Mutating a minibinder against an SDR family oxidoreductase

The target, an SDR family oxidoreductase from Pseudomonadota: MRKENGVNRLSNKIAIVTGVLFGAKHAIPHLRKAGDGSIVNLSSIAGLIGVGGIAPYHASKGAVRLMSKNDAITYARENIRVNSLHPAYIWTPMVETYLRTTSPDVEAAKAAAGAAHPIGHMGEPDDVAWAVVWLASDEAKFVTGAKMVIDGGYTAR

The starting minibinder, 63 residues long: MIELYDAVIETEDGAIIFLHGFPEADARTLARSIANAIDKPVEMTFYNAKTGEELKEVEIKPA

Predicted complex (target, then binder):
Amino acid sequence: MRKENGVNRLSNKIAIVTGVLFGAKHAIPHLRKAGDGSIVNLSSIAGLIGVGGIAPYHASKGAVRLMSKNDAITYARENIRVNSLHPAYIWTPMVETYLRTTSPDVEAAKAAAGAAHPIGHMGEPDDVAWAVVWLASDEAKFVTGAKMVIDGGYTAR
Amino acid sequence: MIELYDAVIETEDGAIIFLHGFPEADARTLARSIANAIDKPVEMTFYNAKTGEELKEVEIKPA
């Protein structure tokens, strides 16, 4: 339990915010001990634009984006960088399961979802992983408080 | 209904990646992709997305 005033009166809001903030609170002591660090917060294009529906998802991902900026400023002098990452649609087990259960033709559904991206297809987990690796690396040592978009051009329009 | 988690991936070099509101399978897939990219294991901890309670830790090795 954290030592915060007023928490009980806003339990639903506090629970959502606490979940996001709780992760950072646990990581910071370890990064301080190491003397430097890199935090990459996975958000979404839904943290940048509206895509229609799923309002709580947008609120959650938008919160991740702005909290990343605040944490970046807060911990900058401790040599801890904080950045948010914003993928579009990524071909994952969840997406595959969803399409297989909601579409009679998974390949057509996958192609249609891919066509929403100017690059012509959905991303893959490796596309996200390489962005994470770069943001975490010393090659990105001057990058903090940034939003990095990996979306196949989805939000460029 | 898919259960969503918060998760933390930690690399040997001390980088921390926070995943917010991810299905477990997707989180594991990303962790493996990261492990493959760096050719080293990563540690992954799952948390209850609403309460922040630590649920489990796993090691994800490169393929």

In the starting model, the binder's second strand paired with the target strand carrying S38, V40 and L42. Its side chains reached target helices around A27, L31 and V64, while the binder's first helix lay across target T92 to M94 and P125 to V133. Every structure and binding outcome here came from computation rather than experiment. Each design was compared with the parent, meaning the best design up to that point.

1. In the F18Y/D26Y variant, predicted recognition of the target was poorer. Binder F18 had nestled among target G23, A24, A27, I39 and N41, with backbone hydrogen bonds to V40 and L42; tyrosine kept only G23. Binder Y26 touched target T92 but lost the aspartate's hydrogen bonds to that residue and the M94 backbone. The binder shifted, and either mutation could have been responsible.

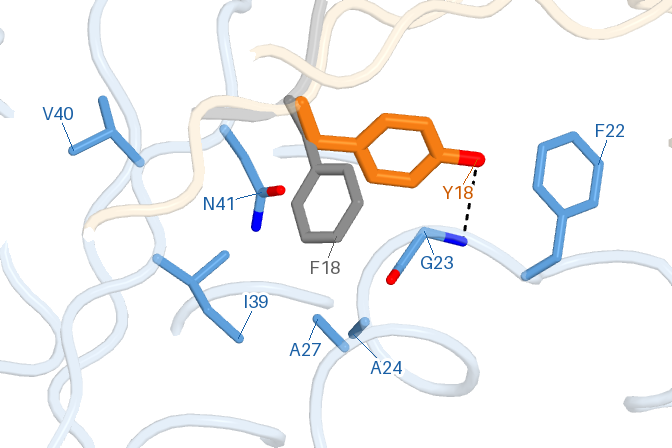
F18Y beside target G23, A24, A27, I39 and N41, with the old side chain gray, the new one orange and target residues blue. Only one of the repeated predictions is pictured each time, with dashes for its possible hydrogen bonds; the description keeps to bonds found in a majority of the models.

2. Modeling suggested that, upon I16L/F18L/T29L, the binder retained its affinity for the target. Binder L16 still lay against target A27 and L31, and binder L29 against target P93 and P125. At position 18, leucine gave up target G23 and A27 but preserved the strand pairing. These surfaces seemed to accept leucine, though the parent stayed unchanged.

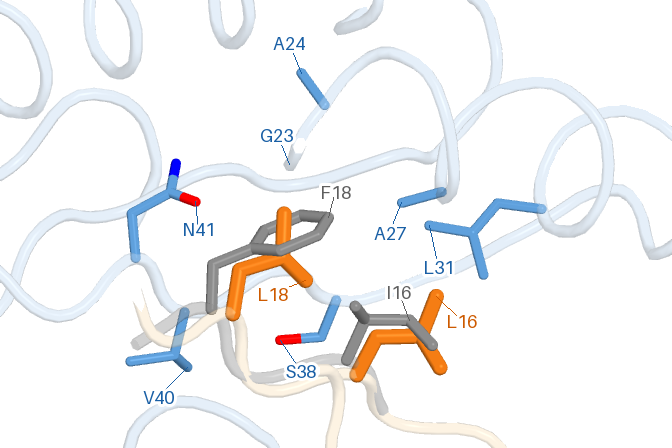
F18L and I16L with target G23, A24, A27, L31, S38, V40 and N41.

3. With I2Q/L19Y installed, the design was predicted to be an equivalent binder. Glutamine let go of target M94, which binder I2 had touched, while tyrosine settled against target L42, which binder L19 had only grazed. The binder moved, and the exchange of contacts brought no clear benefit. Neither mutation was kept.

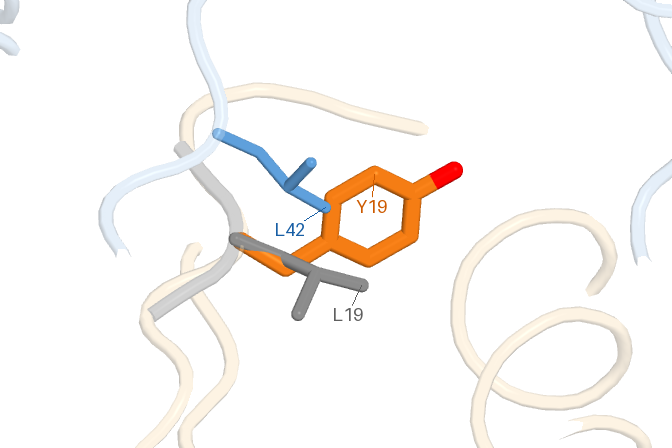
L19Y next to target L42.

4. F18L/H20Y was expected to improve binding. Binder L18 held the strand pairing and touched target G23, I39 and N41. Binder Y20 kept the histidine's contacts with target V20, V64 and K61, added packing against G19 and N41, and hydrogen-bonded to N41. Since F18L had appeared in the neutral design 2, the longer, hydroxyl-tipped ring was the likelier source of the gain. This design became the parent.

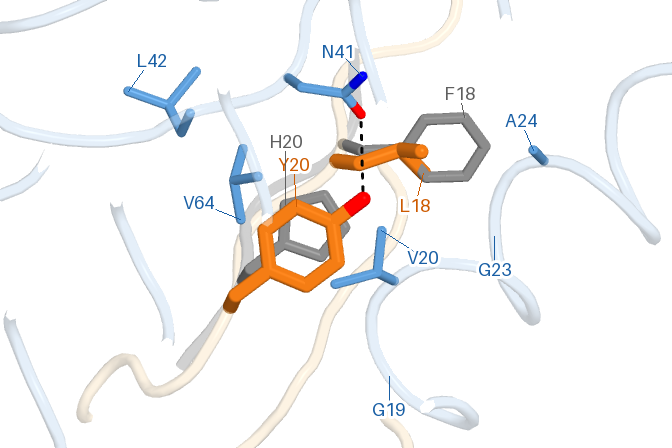
F18L and H20Y among target G19, V20, G23, A24, N41, L42 and V64.

5. The L18F/Y20D variant showed poorer predicted recognition of the target. Binder D20 formed a salt bridge with target K61 and a hydrogen bond to S60, but abandoned the tyrosine's contacts with G19, V20, N41 and V64. The restored binder F18 kept the strand pairing while losing target I39. New polar bonds apparently could not replace the packing of a ring.

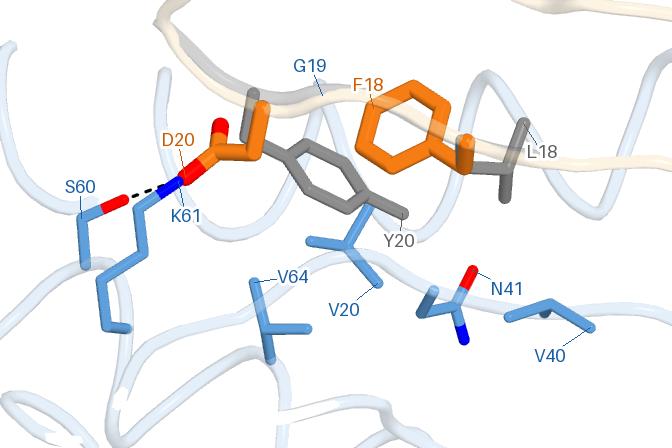
L18F and Y20D with target G19, V20, N41, S60, K61 and V64.

6. Upon L30I/S33H/G52D, the binder held on to its modeled affinity. Binder H33 reproduced the serine's contact with target P125 and hydrogen bond to D126. Binder D52 gained a salt bridge to target K25 and a hydrogen bond to H26, but binder I30 drew back from target V128. Gains and losses may have canceled, and the parent stood.

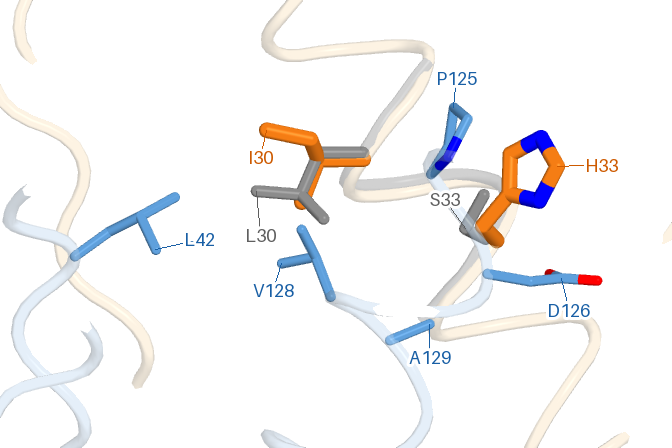
S33H and L30I near target L42, P125, D126, V128 and A129.

7. With A15K/Y20T installed, the model pointed to an inferior binder. Binder K15 made salt bridges with target D36 and D138 and leaned on A136. Threonine, however, was too short to do the work of binder Y20, losing target N41 and V64 and merely brushing G19, V20 and K61. Again, added charge pairs did not seem to cover the loss of the tyrosine.

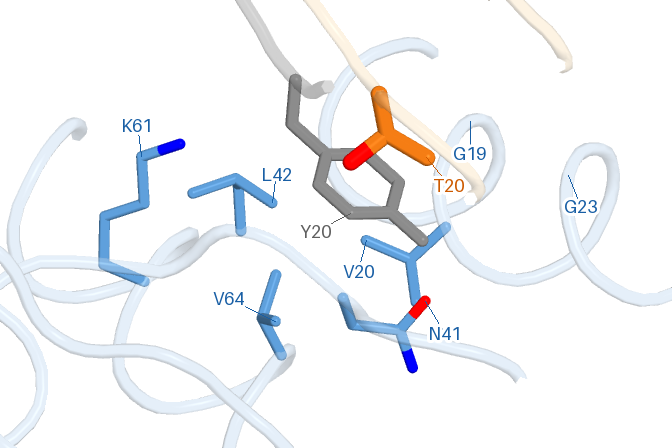
Y20T with target G19, V20, N41, L42, K61 and V64.

8. E12D/G14K was expected to strengthen binding. Binder position 12 made no lasting contact as either acid. At position 14, where glycine had hardly reached the target, lysine lay against target A34, formed a salt bridge with D36 and made a backbone hydrogen bond with S38. Extending the strand pairing while meeting a nearby negative charge plausibly explained the gain. Both mutations were carried forward.

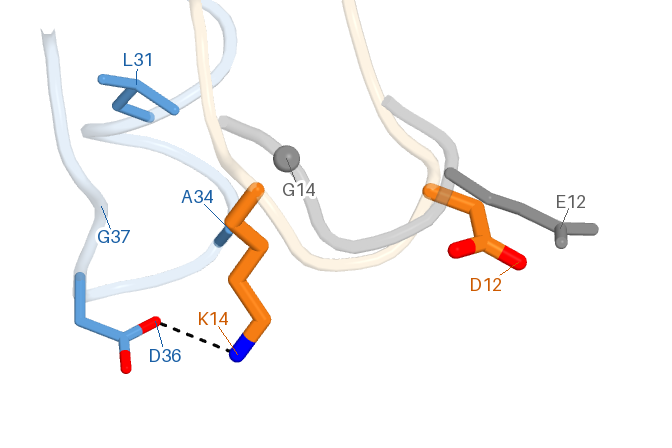
G14K and E12D with target L31, A34, D36 and G37.

9. In the I16Y/L18W variant, computed recognition of the target was poorer. Binder Y16 kept target A27 and L31 and added H30. Binder W18 left the leucine's place beside target A24, I39 and N41 for G23 and H26. The backbone bonds survived, but the binder shifted, suggesting that the two large rings together overfilled this space.

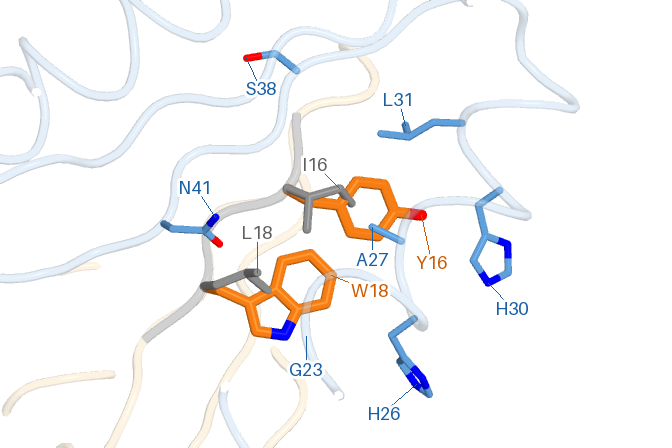
L18W and I16Y with target G23, H26, A27, H30, L31 and N41.

10. Modeling suggested that I2W/L30V cost the binder affinity. Binder W2 rested on target M94, which the isoleucine had scarcely touched in this parent. Binder V30, shorter than leucine, fell away from target V128. That gap was a possible cause, but isoleucine had loosened the same contact in design 6 without a net penalty, so the explanation remained uncertain.

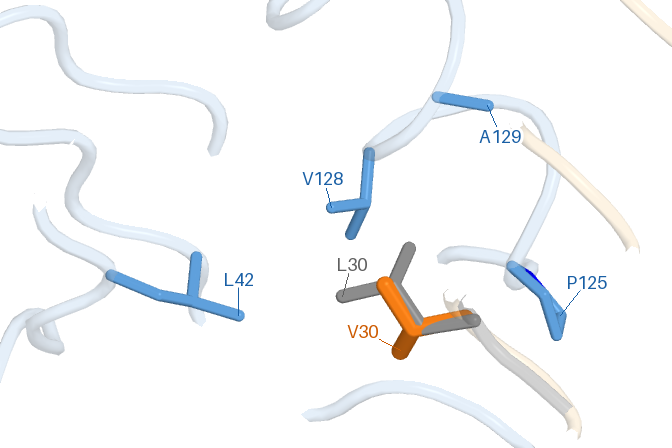
L30V near target L42, P125, V128 and A129.

11. With K14I/D26P installed, the design was predicted to be a far inferior binder. Binder I14 kept the backbone bond to target S38 but could not form the salt bridge to D36. Binder P26 touched target M94 without the aspartate's hydrogen bonds there and at T92. The binder moved, and its A25 and T29 lost target P93. Removing two polar anchors at once probably accounted for the large drop.

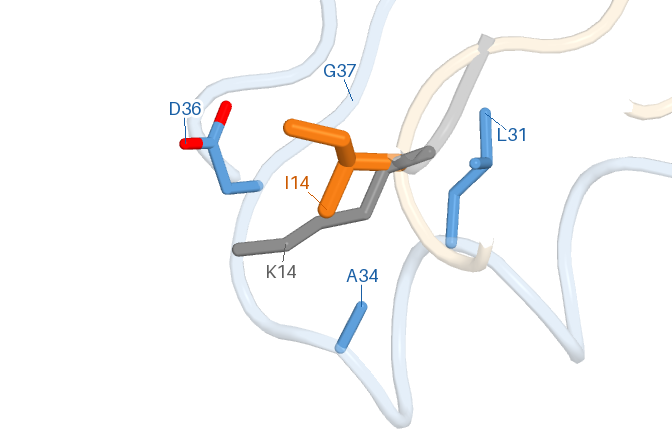
K14I with target L31, A34, D36 and G37.

12. I17M/T51N was expected to weaken binding. Methionine kept target V132 but traded V40 for L42, while binder position 51 remained marginal to the interface. The binder shifted, and its L18 lost target N41. Branched isoleucine, which favors strands, may have seated this segment better than flexible methionine.

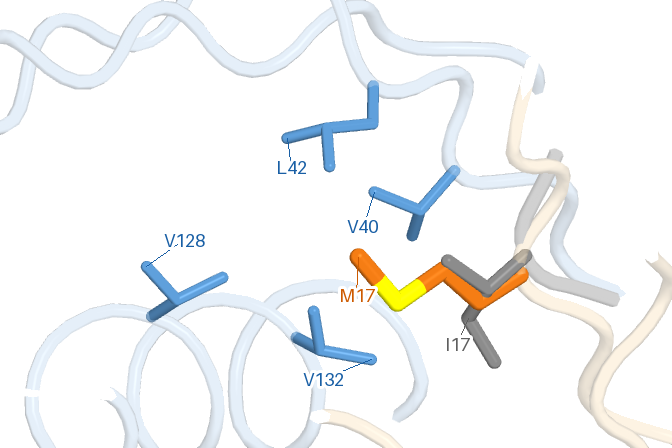
I17M among target V40, L42, V128 and V132.

13. In the L18I/Y47N variant, predicted recognition of the target declined. Binder I18 kept target I39 and the strand pairing, and picked up G23 while losing A24 and N41. Binder position 47 had no stable target contact before or after. The contacts left the cause unclear: isoleucine's shape may have fitted less well, or Y47 may have supported the binder's own fold.

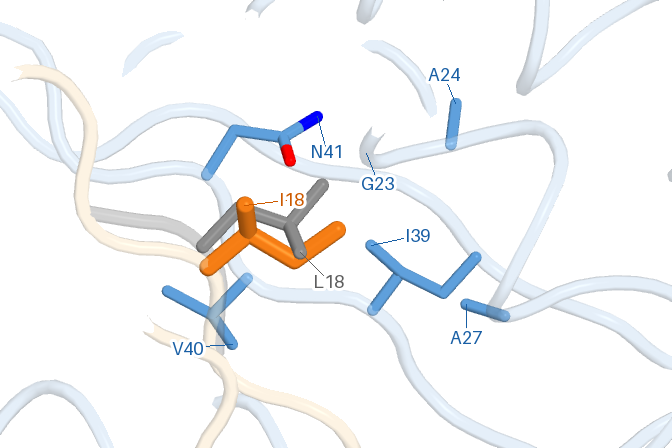
L18I with target G23, A24, A27, I39, V40 and N41.

14. Modeling suggested that, upon L19S/Y20L, the binder lost much of its affinity. Binder position 19 only skimmed target L42 as either residue. Binder L20 gave up the tyrosine's packing on target V20, N41 and V64, along with its hydrogen bonds, and the binder shifted. Hydrophobicity alone seemed insufficient at position 20, although the serine could have contributed to the fall.

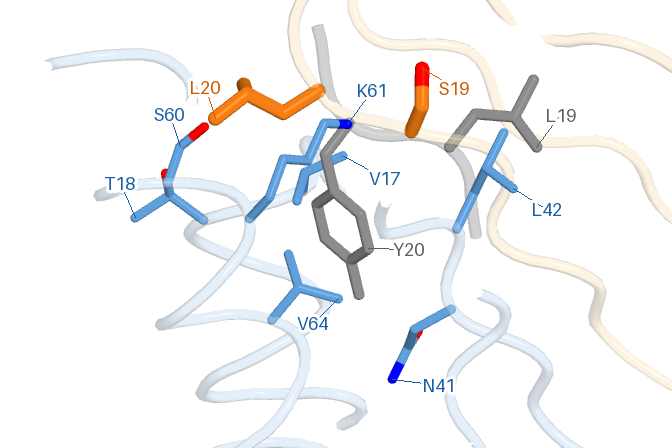
Y20L and L19S with target N41, L42, S60, K61 and V64.

15. With S33V/G52Q installed, the prediction was for a far inferior binder. Binder V33 touched target D126 and A129, losing the serine's P125 contact and D126 hydrogen bond. Binder Q52 found no steady partner. The binder moved, loosening its contacts with target V20, A34 and P93. As the larger histidine had been tolerated at 33, valine's branching close to the helix backbone was a likelier problem than its size.

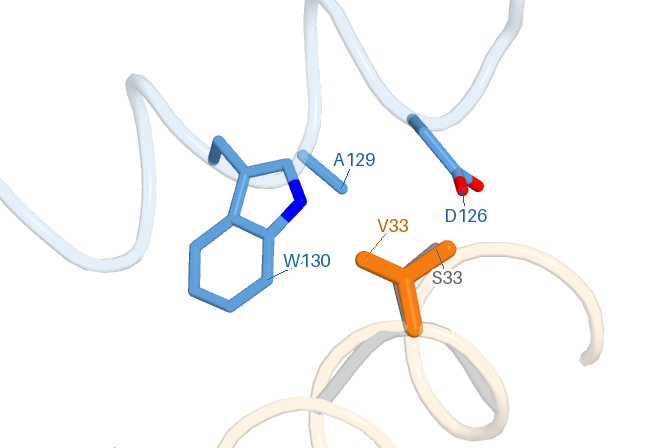
S33V near target D126, A129 and W130, with the old binder laid onto the new pose.

16. L19I/Y20H was expected to reduce binding. Binder I19 made firmer contact with target L42. Binder H20 retained target V20, V64 and the backbone bond to K61, but lost both packing and hydrogen bonding at N41, and the binder shifted. This near reversal of design 4 supported the idea that tyrosine's reach to N41 mattered.

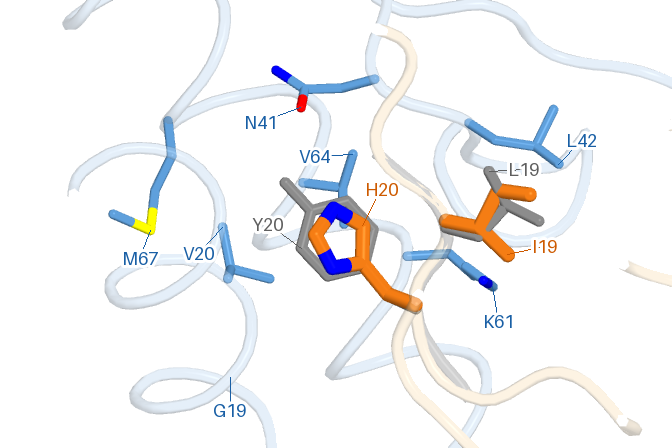
Y20H and L19I with target V20, N41, L42, K61 and V64.

17. In the I2H/D13I/S33A variant, predicted recognition of the target was better. Binder I13 packed against target A136, where the aspartate had made no lasting contact, and binder H2 stayed clear of the target. Binder A33 kept target P125 without the D126 hydrogen bond, so that bond appeared dispensable. The binder shifted, bringing its I16 onto target H30 and its K14 off A34. New hydrophobic contact and a helix-favoring alanine may both have helped, and all three mutations were kept.

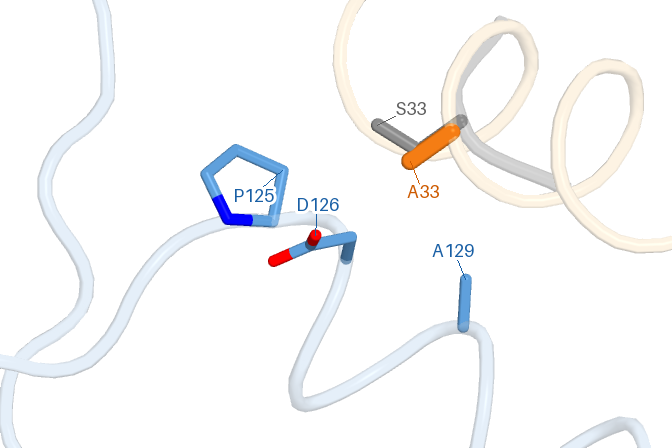
S33A beside target P125, D126 and A129.

Design 17 was the best overall, with a confidently modeled interface and far better predicted binding than the start. It carried I2H/E12D/D13I/G14K/F18L/H20Y/S33A.

Its sequence: MHELYDAVIETDIKAIILLYGFPEADARTLARAIANAIDKPVEMTFYNAKTGEELKEVEIKPA

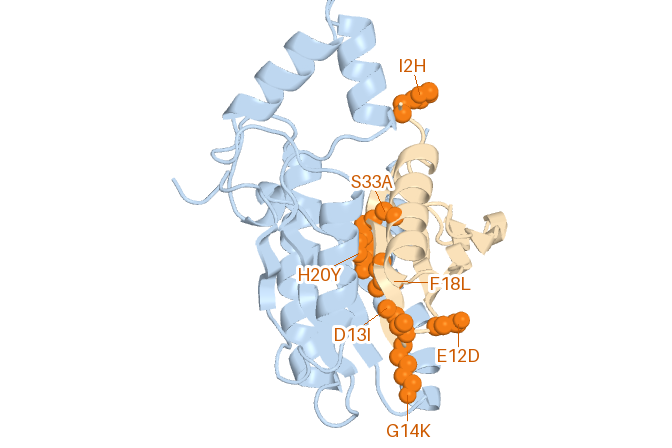
The final complex, with the target pale blue, the binder pale orange and side chains that differ from the start as orange spheres.

The predictions favored a binder strand paired with target S38, V40 and L42 through the backbone of positions 14, 16 and 18. Along it, they favored medium aliphatic side chains: isoleucine or leucine at 16 against target A27 and L31, isoleucine at 17 against V40 and V132, and leucine at 18 against I39. The clearest preference was for tyrosine at binder position 20, packing on target V64 and hydrogen-bonding to N41. At the strand's other end, the best design had lysine at 14 facing target D36 and isoleucine at 13 on A136.

On the binder helix, the models favored aspartate at 26 for hydrogen bonds to target T92 and M94, leucine at 30 against V128, and alanine at 33 against P125, where serine and histidine also fitted. Designs fared worse with tyrosine, tryptophan or isoleucine at 18, valine at 30 or 33, or any tested replacement of Y20 or D26, even when they gained salt bridges. Because mutations always came in groups, these single-position preferences remained inferences.